Side-chain variants of a nanobody designed against a putative monooxygenase

The target is a putative monooxygenase from Streptomycetaceae.

Target sequence: MSEVTVVGRVVAKAGKEAELAQLLQAVIEPTRNEEGSLHYSIQQSIETPEEFIAIERWRHTEDLQRHFRSAHSQHLAAAVESLLAEPIKITTYRELTCGESPHEGDR

Starting nanobody, numbered sequentially along its chain: QLQLVESGGGLVQAGGSLRLSCTASGSVYEMGWFRQGPGKEREFVASINFFFGIKYYADSVKGRFTISRDNAKNTLYLQMNSLKSEDTAVYYCAAIPTTPPAGDEKHWGKGTRVTVSS

Predicted complex (target, then binder):
């Protein structure tokens, strides 16, 4: 079982950026409180303010699956569906490491 | 009110394939398949989250079954390959509608029978 990194991309319809931002902000705290949530933050693009991403880290794939079935995830999906200019895009990643673990004098 | 209509069940030889379909009448958050074999409890088979696009499979069907959806038709598919006699069951379509919110009752279809003969 290994950590999984997630980038979730959402794009607001013109004029819906502030409303989308409020809904995304509302799930930050509940998501951070989930078992297996290691990191969860929402970012708004500086260059194209209608674009947002969630940057996430989860301890195990099972924790991510539980997250998508949570009450707050379901409520978010229902509330934002009409605000999005395009379908949400979820991309999962494995962290690449340097390939070695220094032991003495860790850095 | 959400309506679910399944189809595609039938009799098939072991090693064969079947494709199940389920059409939903309204907006859904998640759809999936459950099955109930003779004398057994209903068990999860596979599901797909319509909003996030994430798929889930029971261990017993991984690599043999593929769940998919048709975005335009609000239709769920289950491609069942390499069928075994243990897959004999009534297969039920289930859905969680977009409204009401999470944790509410799943909606169920009437089921479609799959019989795998040896």
């Amino acid at each position: 079982m290994s950590e999984v990194t997630v980038v979730g991309r959402v794009v607001a319809k013109a004029g819906k950026e502030a409303e989308l931002a409020q809904l995304l902000q509302a799930v930050i705290e509940p998501t951070r409180n989930e078992e297996g949530s290691l990191h969860y933050s929402i970012q708004q693009s500086i260059e194209t303010p209608e674009e947002f991403i969630a940057i996430e880290r989860w301890r195990h794939t099972e924790d991510l699956q539980r997250h998508f079935r949570s009450a707050h995830s379901q409520h978010l999906a229902a509330a934002v569906e009409s605000l999005l200019a395009e379908p949400i895009k979820i991309t999962t990643y494995r962290e690449l490491t340097c390939g070695e673990s220094p032991h003495e004098g860790d850095r | 009110q959400l309506q679910l209509v399944e189809s595609g069940g039938g009799l098939v030889q072991a090693g064969g394939s079947l494709r199940l379909s389920c059409t939903a009448s309204g907006s859904v958050y998640e759809m999936g398949w459950f099955r109930q074999g003779p004398g057994k409890e209903r068990e999860f088979v596979a599901s797909i989250n319509f909003f996030f696009g994430i798929k889930y499979y029971a261990d017993s069907v991984k690599g043999r079954f593929t769940i998919s959806r048709d975005n335009a038709k609000n239709t769920l598919y289950l491609q069942m390959n390499s069928l075994k006699s243990e897959d004999t069951a009534v297969y039920y379509c289930a859905a969680i509608p977009t409204t009401p919110p999470a944790g509410d009752e799943k909606h169920w279809g009437k089921g479609t029978r799959v019989t795998v003969s040896s």

All structures and effects on binding described here are computed rather than measured, and they may be mistaken.

The first step makes the binder mutation Glu30Gln, replacing a glutamate that forms a salt bridge with target Arg69. Relative to the starting sequence, predicted binding deteriorates sharply, and no reliable complex emerges. Glutamine has a similar size but no charge, which suggests that the charge matters. The starting design remains the parent sequence, on which the next variant is built.

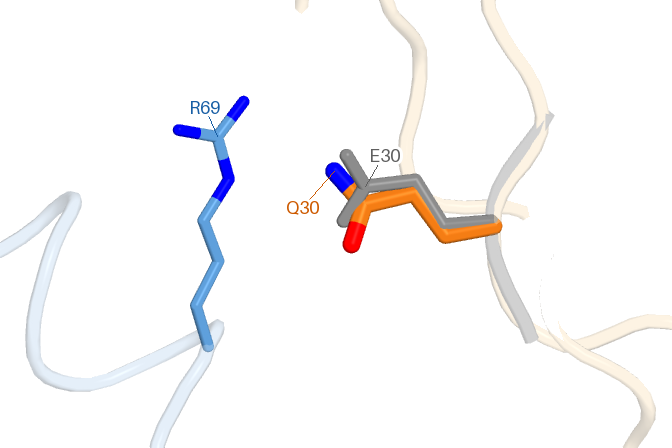
Glu30Gln overlaid on the parent pose near target Arg69, with the old side chain gray, the new one orange and target residues blue. Each close-up shows one of several predicted models, with close polar atoms joined by dashes; the discussion ignores those that don't recur across predictions.

Pro101His alters a binder proline that has no consistent contact with the target. The variant is dropped, as it is predicted to bind far worse. It cannot be placed with confidence, and although contacts offer no explanation, proline's constrained backbone may help to shape its loop.

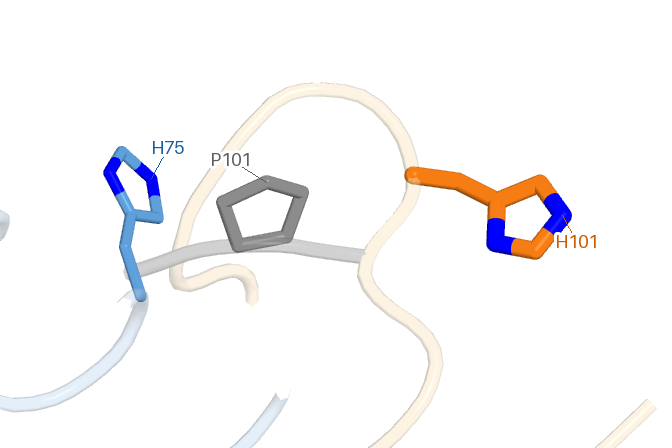
Pro101His overlaid on the parent pose, with target His75.

The next step combines Tyr56Gln and Gly103Ala. Binder Tyr56 rests against target Gln65 and Arg69, while Gly103 only grazes target Gln74. The pair gives a much worse predicted binder, with no dependable pose. Loss of the aromatic surface is a plausible cause, but it cannot be separated from the effect of the alanine.

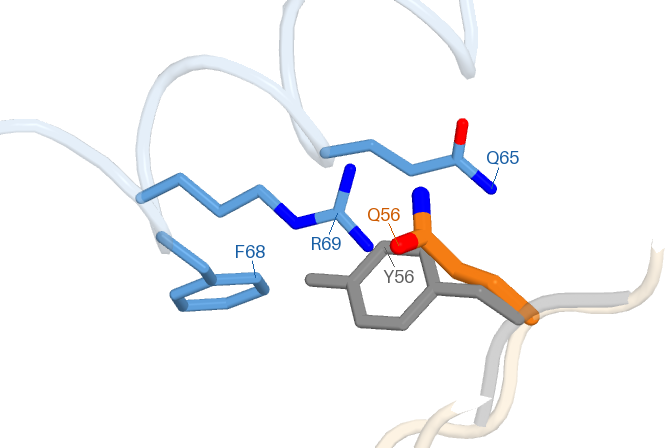
Tyr56Gln superimposed on the parent pose beside target Gln65, Phe68 and Arg69.

Pro101Tyr returns to the binder proline that lacks a lasting target partner. Relative to the parent sequence, modelled binding deteriorates severely, and the binder's placement is uncertain. Histidine and tyrosine fare alike, so the loop may need proline's rigidity or have no room for an aromatic ring.

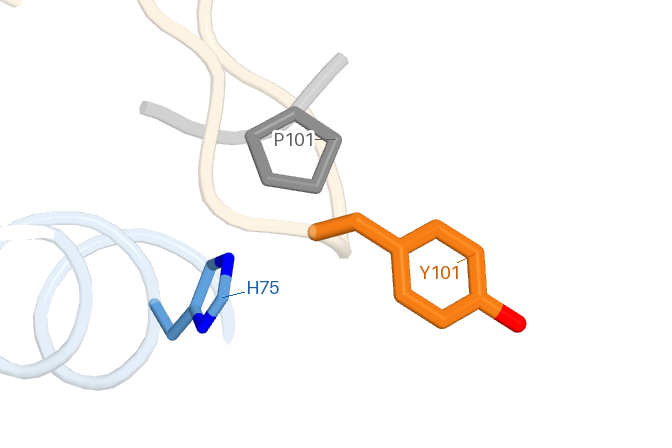
Pro101Tyr overlaid on the parent pose, with target His75.

Thr98Arg replaces a short binder side chain that scarcely reaches target Ala78 and Glu81. The variant is kept as the new parent sequence, since it is predicted to bind far better. Arg98 forms a salt bridge with Glu81, and the gain probably comes from having both the length and the positive charge to meet this helical glutamate. Nearby packing also changes: binder Phe51 gains target Glu81, Phe52 gains target Ala77 and Ile54 gains target Leu64, while binder Tyr29 loses Ala77.

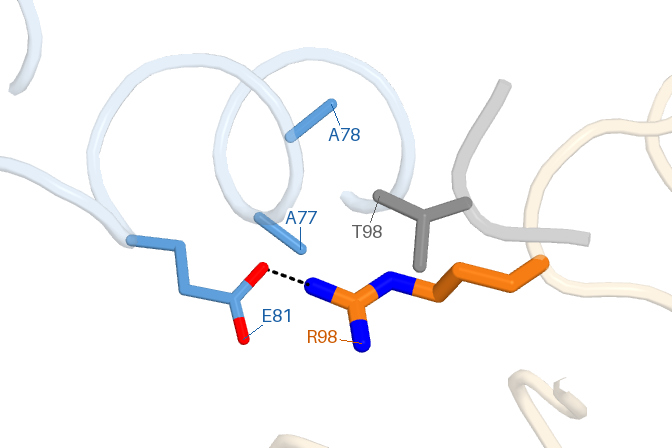
Thr98Arg with target Ala77, Ala78 and Glu81.

Phe52Gln changes a binder ring lodged among target Phe68, Ala77, Ile88 and Ile90. The result is a far worse binder in the prediction, without a well-defined complex. These target residues form a nonpolar patch spanning helix, loop and strand, where a polar amide would probably pack poorly and lack hydrogen-bond partners.

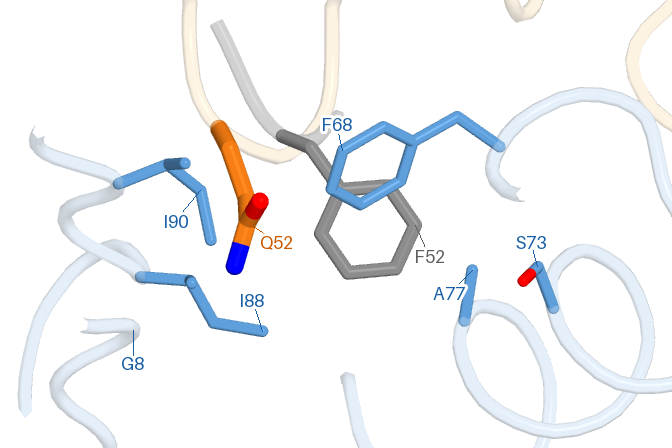
Phe52Gln overlaid on the parent pose among target Phe68, Ser73, Ala77, Ile88 and Ile90.

Arg98His exchanges the binder arginine paired with target Glu81. Compared with the parent sequence, computed binding falls steeply, and no convincing pose remains. Histidine is shorter and mostly uncharged at neutral pH, so it probably cannot sustain the salt bridge.

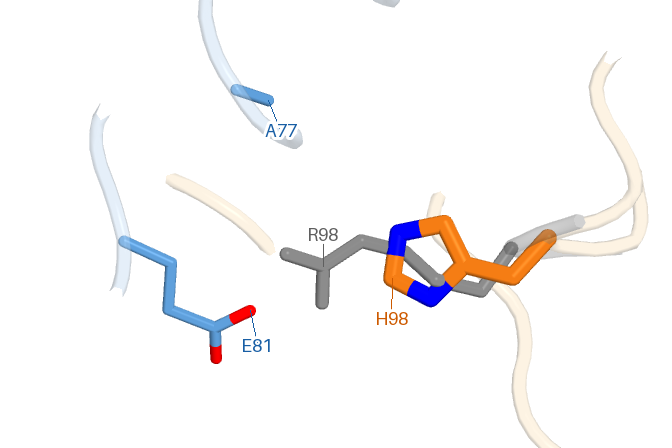
Arg98His superimposed on the parent pose near target Ala77 and Glu81.

Gly103Ser adds a small polar side chain where the binder brushes target Gln74. The variant brings no real gain or loss in predicted binding, and the parent sequence keeps glycine. Ser103 makes a backbone hydrogen bond with Gln74, which perhaps does little more than replace a bond to water.

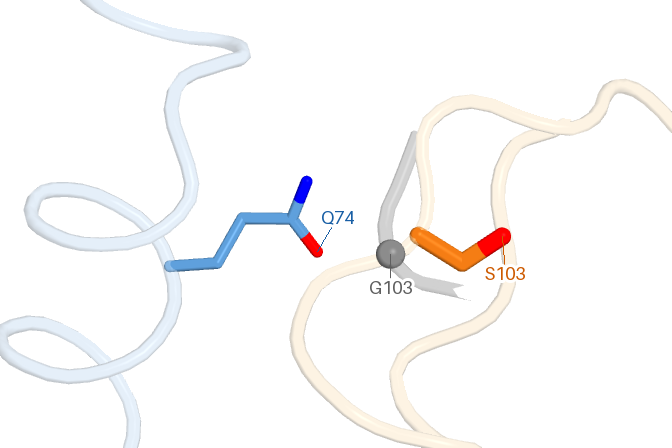
Gly103Ser with target Gln74.

Phe51Gly removes the binder ring that lies against target Ala77, Val80, Glu81 and Ile88. This yields a much worse predicted binder whose position on the target is unresolved. Glycine presumably leaves this largely nonpolar surface uncovered, and may also loosen the binder backbone.

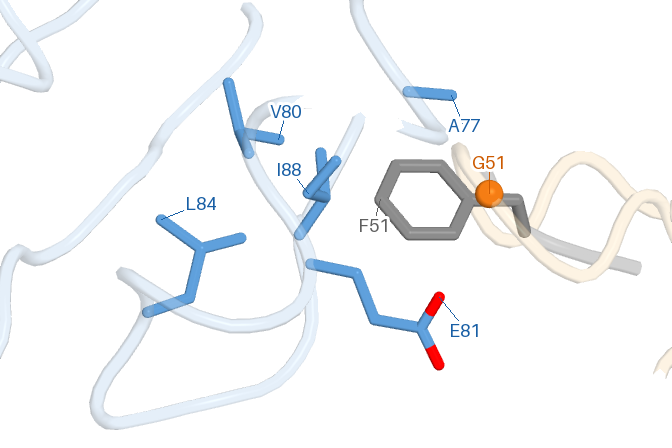
Phe51Gly with target Ala77, Val80, Glu81, Leu84 and Ile88.

Arg98Phe puts an aromatic ring in place of the binder's salt-bridge partner for target Glu81. Against the parent sequence, expected binding deteriorates greatly, and the complex cannot be modelled reliably. Taken with threonine and histidine, this suggests that bulk is no substitute for a long, positively charged side chain.

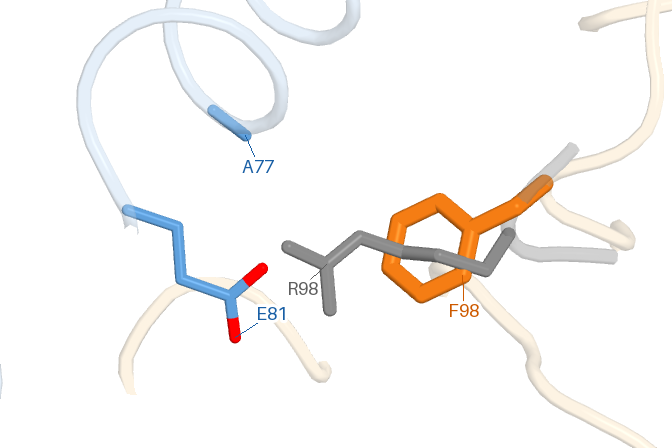
Arg98Phe overlaid on the parent pose near target Ala77 and Glu81.

Phe51Val and Phe52Tyr together alter the neighbouring binder rings, which between them cover target Phe68, Ala77, Val80, Glu81, Ile88 and Ile90. The variant is discarded, being predicted to bind far worse. The binder shifts, and Val51 retains only Ala77, while Tyr52 keeps its packing partners and adds target Ser73, hydrogen-bonding to its backbone. Binder Tyr29, Ile54 and Tyr56 lose packing against target Phe68, Leu64 and Thr61, respectively. The smaller valine, the added hydroxyl or both could be responsible.

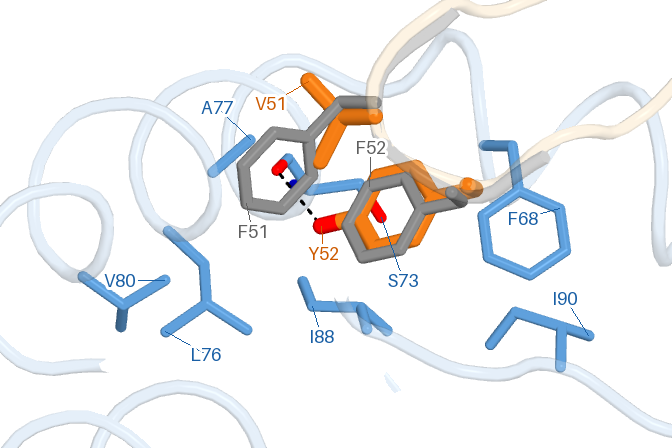
Phe51Val and Phe52Tyr with target Phe68, Ser73, Ala77, Val80, Ile88 and Ile90.

The following step pairs Phe51Thr, at the ring covering target Ala77, Val80, Glu81 and Ile88, with Asp104Glu, at a binder residue that just reaches target Gln74. The prediction is a far worse binder. In a shifted pose, Thr51 touches and hydrogen-bonds to Gln74, and Glu104 has no stable partner. Despite new contacts elsewhere, binder Tyr29 and Tyr56 lose hydrogen bonds to the target backbone. Leaving the nonpolar patch is a likely cost, although neither mutation is tested alone.

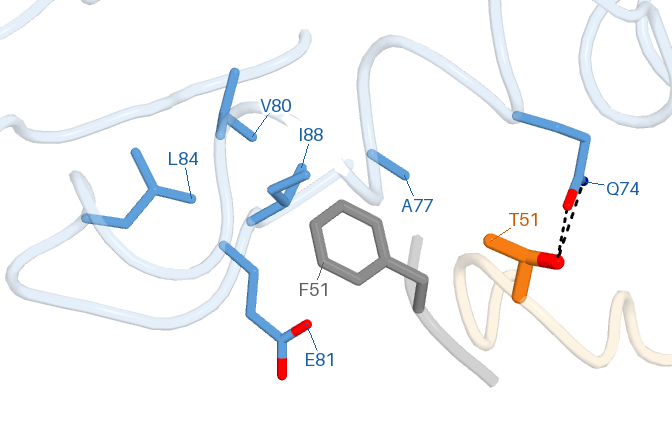
Phe51Thr with target Gln74, Ala77, Val80, Glu81, Leu84 and Ile88.

Glu30Asp shortens the binder acid that lies along target Arg69 and forms a salt bridge with it, and Gly103Ser accompanies it near target Gln74. Relative to the parent sequence, predicted binding deteriorates sharply, leaving no trustworthy pose. Because Gly103Ser alone changes little, aspartate is the likelier cause, implying that position 30 needs reach as well as charge.

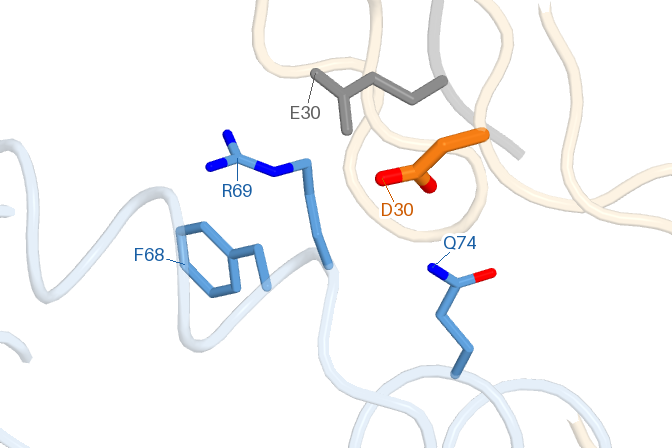
Glu30Asp with target Phe68, Arg69 and Gln74.

Ile96Tyr enlarges a binder residue in marginal contact with target Arg69 and Gln74. The variant is dropped, as it is modelled to bind worse. Tyr96 packs against Arg69, and binder Lys106 no longer sits close to that like charge, but binder Tyr56 loses its hydrogen bond to the backbone of target Gln65. These mixed changes do not clearly explain the decline.

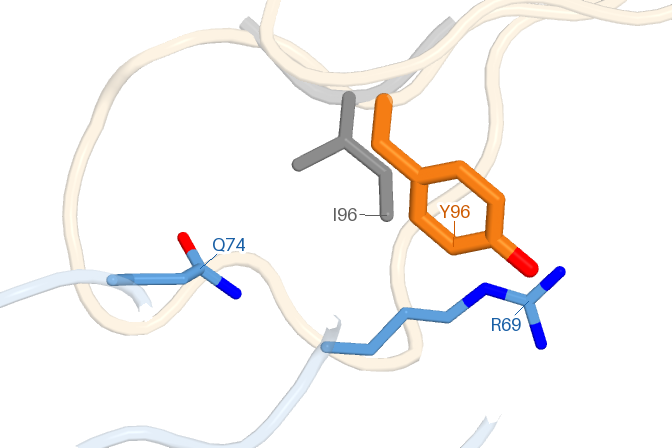
Ile96Tyr with target Arg69 and Gln74.

Ser47Lys replaces a binder serine that, in the parent sequence, lightly touches target Gln65 and Arg69. It makes a worse predicted binder. Lys47 hydrogen-bonds to Gln65 but brings a positive charge close to Arg69, and the repulsion probably outweighs the new bond.

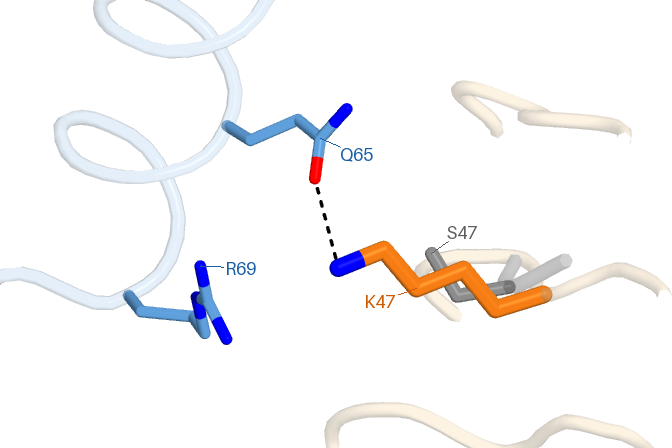
Ser47Lys with target Gln65 and Arg69.

Pro97Glu and Pro100Ser replace the binder prolines on either side of Arg98, neither of which contacts the target consistently. Computed binding deteriorates greatly relative to the parent sequence. The new residues also lack steady partners. Binder Ile54 trades target Leu64 for Ile90, and Tyr56 loses its hydrogen bond to the backbone of target Gln65. Such modest changes hardly explain the loss, but the prolines may brace the loop that presents Arg98.

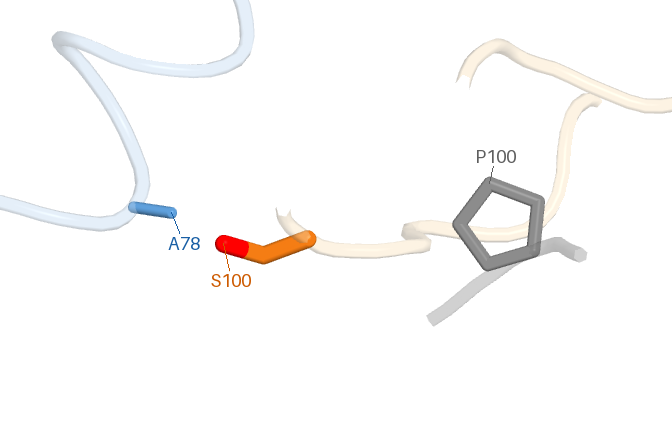
Pro100Ser near target Ala78, with the parent binder overlaid on the variant's pose.

Glu30Tyr substitutes an aromatic residue for the binder glutamate paired with target Arg69. The variant is set aside, since it is expected to bind far worse. No settled complex is found, which agrees with the inference from glutamine and aspartate that Arg69 is best met by a sufficiently long acid.

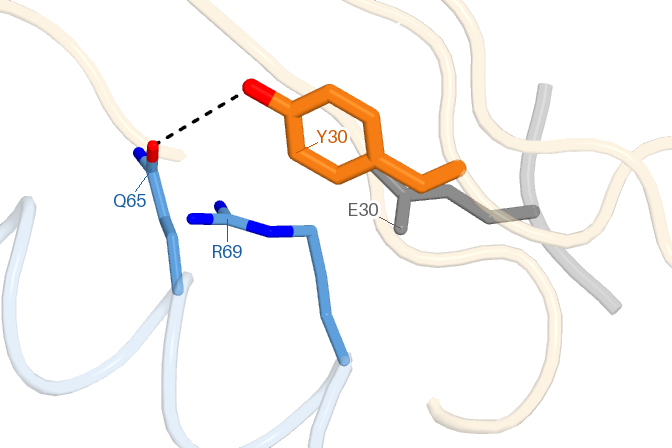
Glu30Tyr with target Gln65 and Arg69.

Tyr56Phe and Ile96Val each trim a binder side chain. Tyr56 packs against target Thr61 and Gln65 and hydrogen-bonds to the backbone of target Leu64 and Gln65, while Ile96 skims target Arg69 and Gln74. Together they give a better predicted binder, and both are carried forward. Phe56 lies against target Thr61, Leu64, Gln65 and Phe68, and Val96 grazes only Gln74. Binder Phe44 gains contact with Gln65, whereas binder Tyr29 and Ile54 lose packing against Phe68 and Leu64, respectively. Broader packing along the helix may repay the lost hydrogen bonds, but the valine could also contribute.

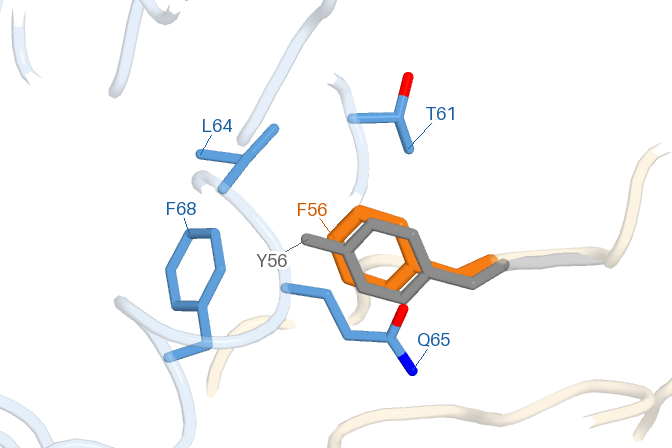
Tyr56Phe with target Thr61, Leu64, Gln65 and Phe68.

The best design overall therefore carries Tyr56Phe, Ile96Val and Thr98Arg. It is predicted to bind far better than the starting nanobody, and its interface is modelled with confidence.

Final sequence: QLQLVESGGGLVQAGGSLRLSCTASGSVYEMGWFRQGPGKEREFVASINFFFGIKFYADSVKGRFTISRDNAKNTLYLQMNSLKSEDTAVYYCAAVPRTPPAGDEKHWGKGTRVTVSS

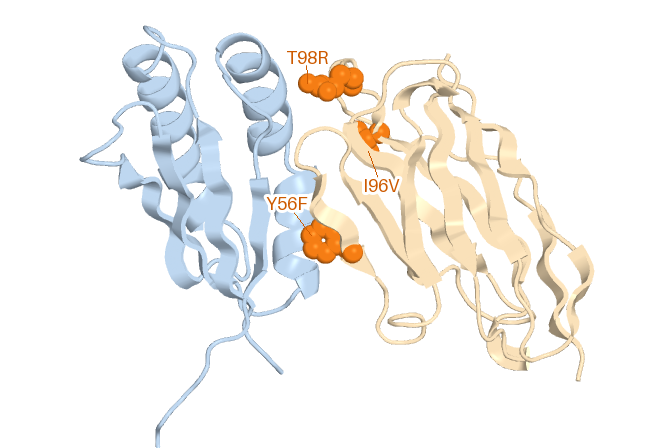
The final complex, with the target pale blue, the binder pale orange and the side chains changed by Tyr56Phe, Ile96Val and Thr98Arg as orange spheres.

Against this target, the predictions favor a nonpolar core flanked by complementary charges. Binder Phe51 and Phe52, supported by Ile54, cover the patch formed by target Phe68, Ala77, Val80, Ile88 and Ile90, and every variant that makes either phenylalanine smaller or more polar fares much worse. An aromatic ring at binder position 56 suits the target helix from Thr61 to Phe68, with phenylalanine preferred when accompanied by Val96. Binder Tyr29, which is never varied, adds a hydrogen bond to the backbone of target Phe68.

On the flanks, the predictions favor arginine at binder position 98, opposite target Glu81, and glutamate at position 30, opposite target Arg69, although the final model shows the latter pair packing together without a clear salt bridge. They disfavor further positive charge near Arg69, where binder Lys106 already lies, and a bulky ring at position 96. They also favor keeping binder Pro101 and the Pro97 and Pro100 pair, which appear to matter without any steady contact with the target.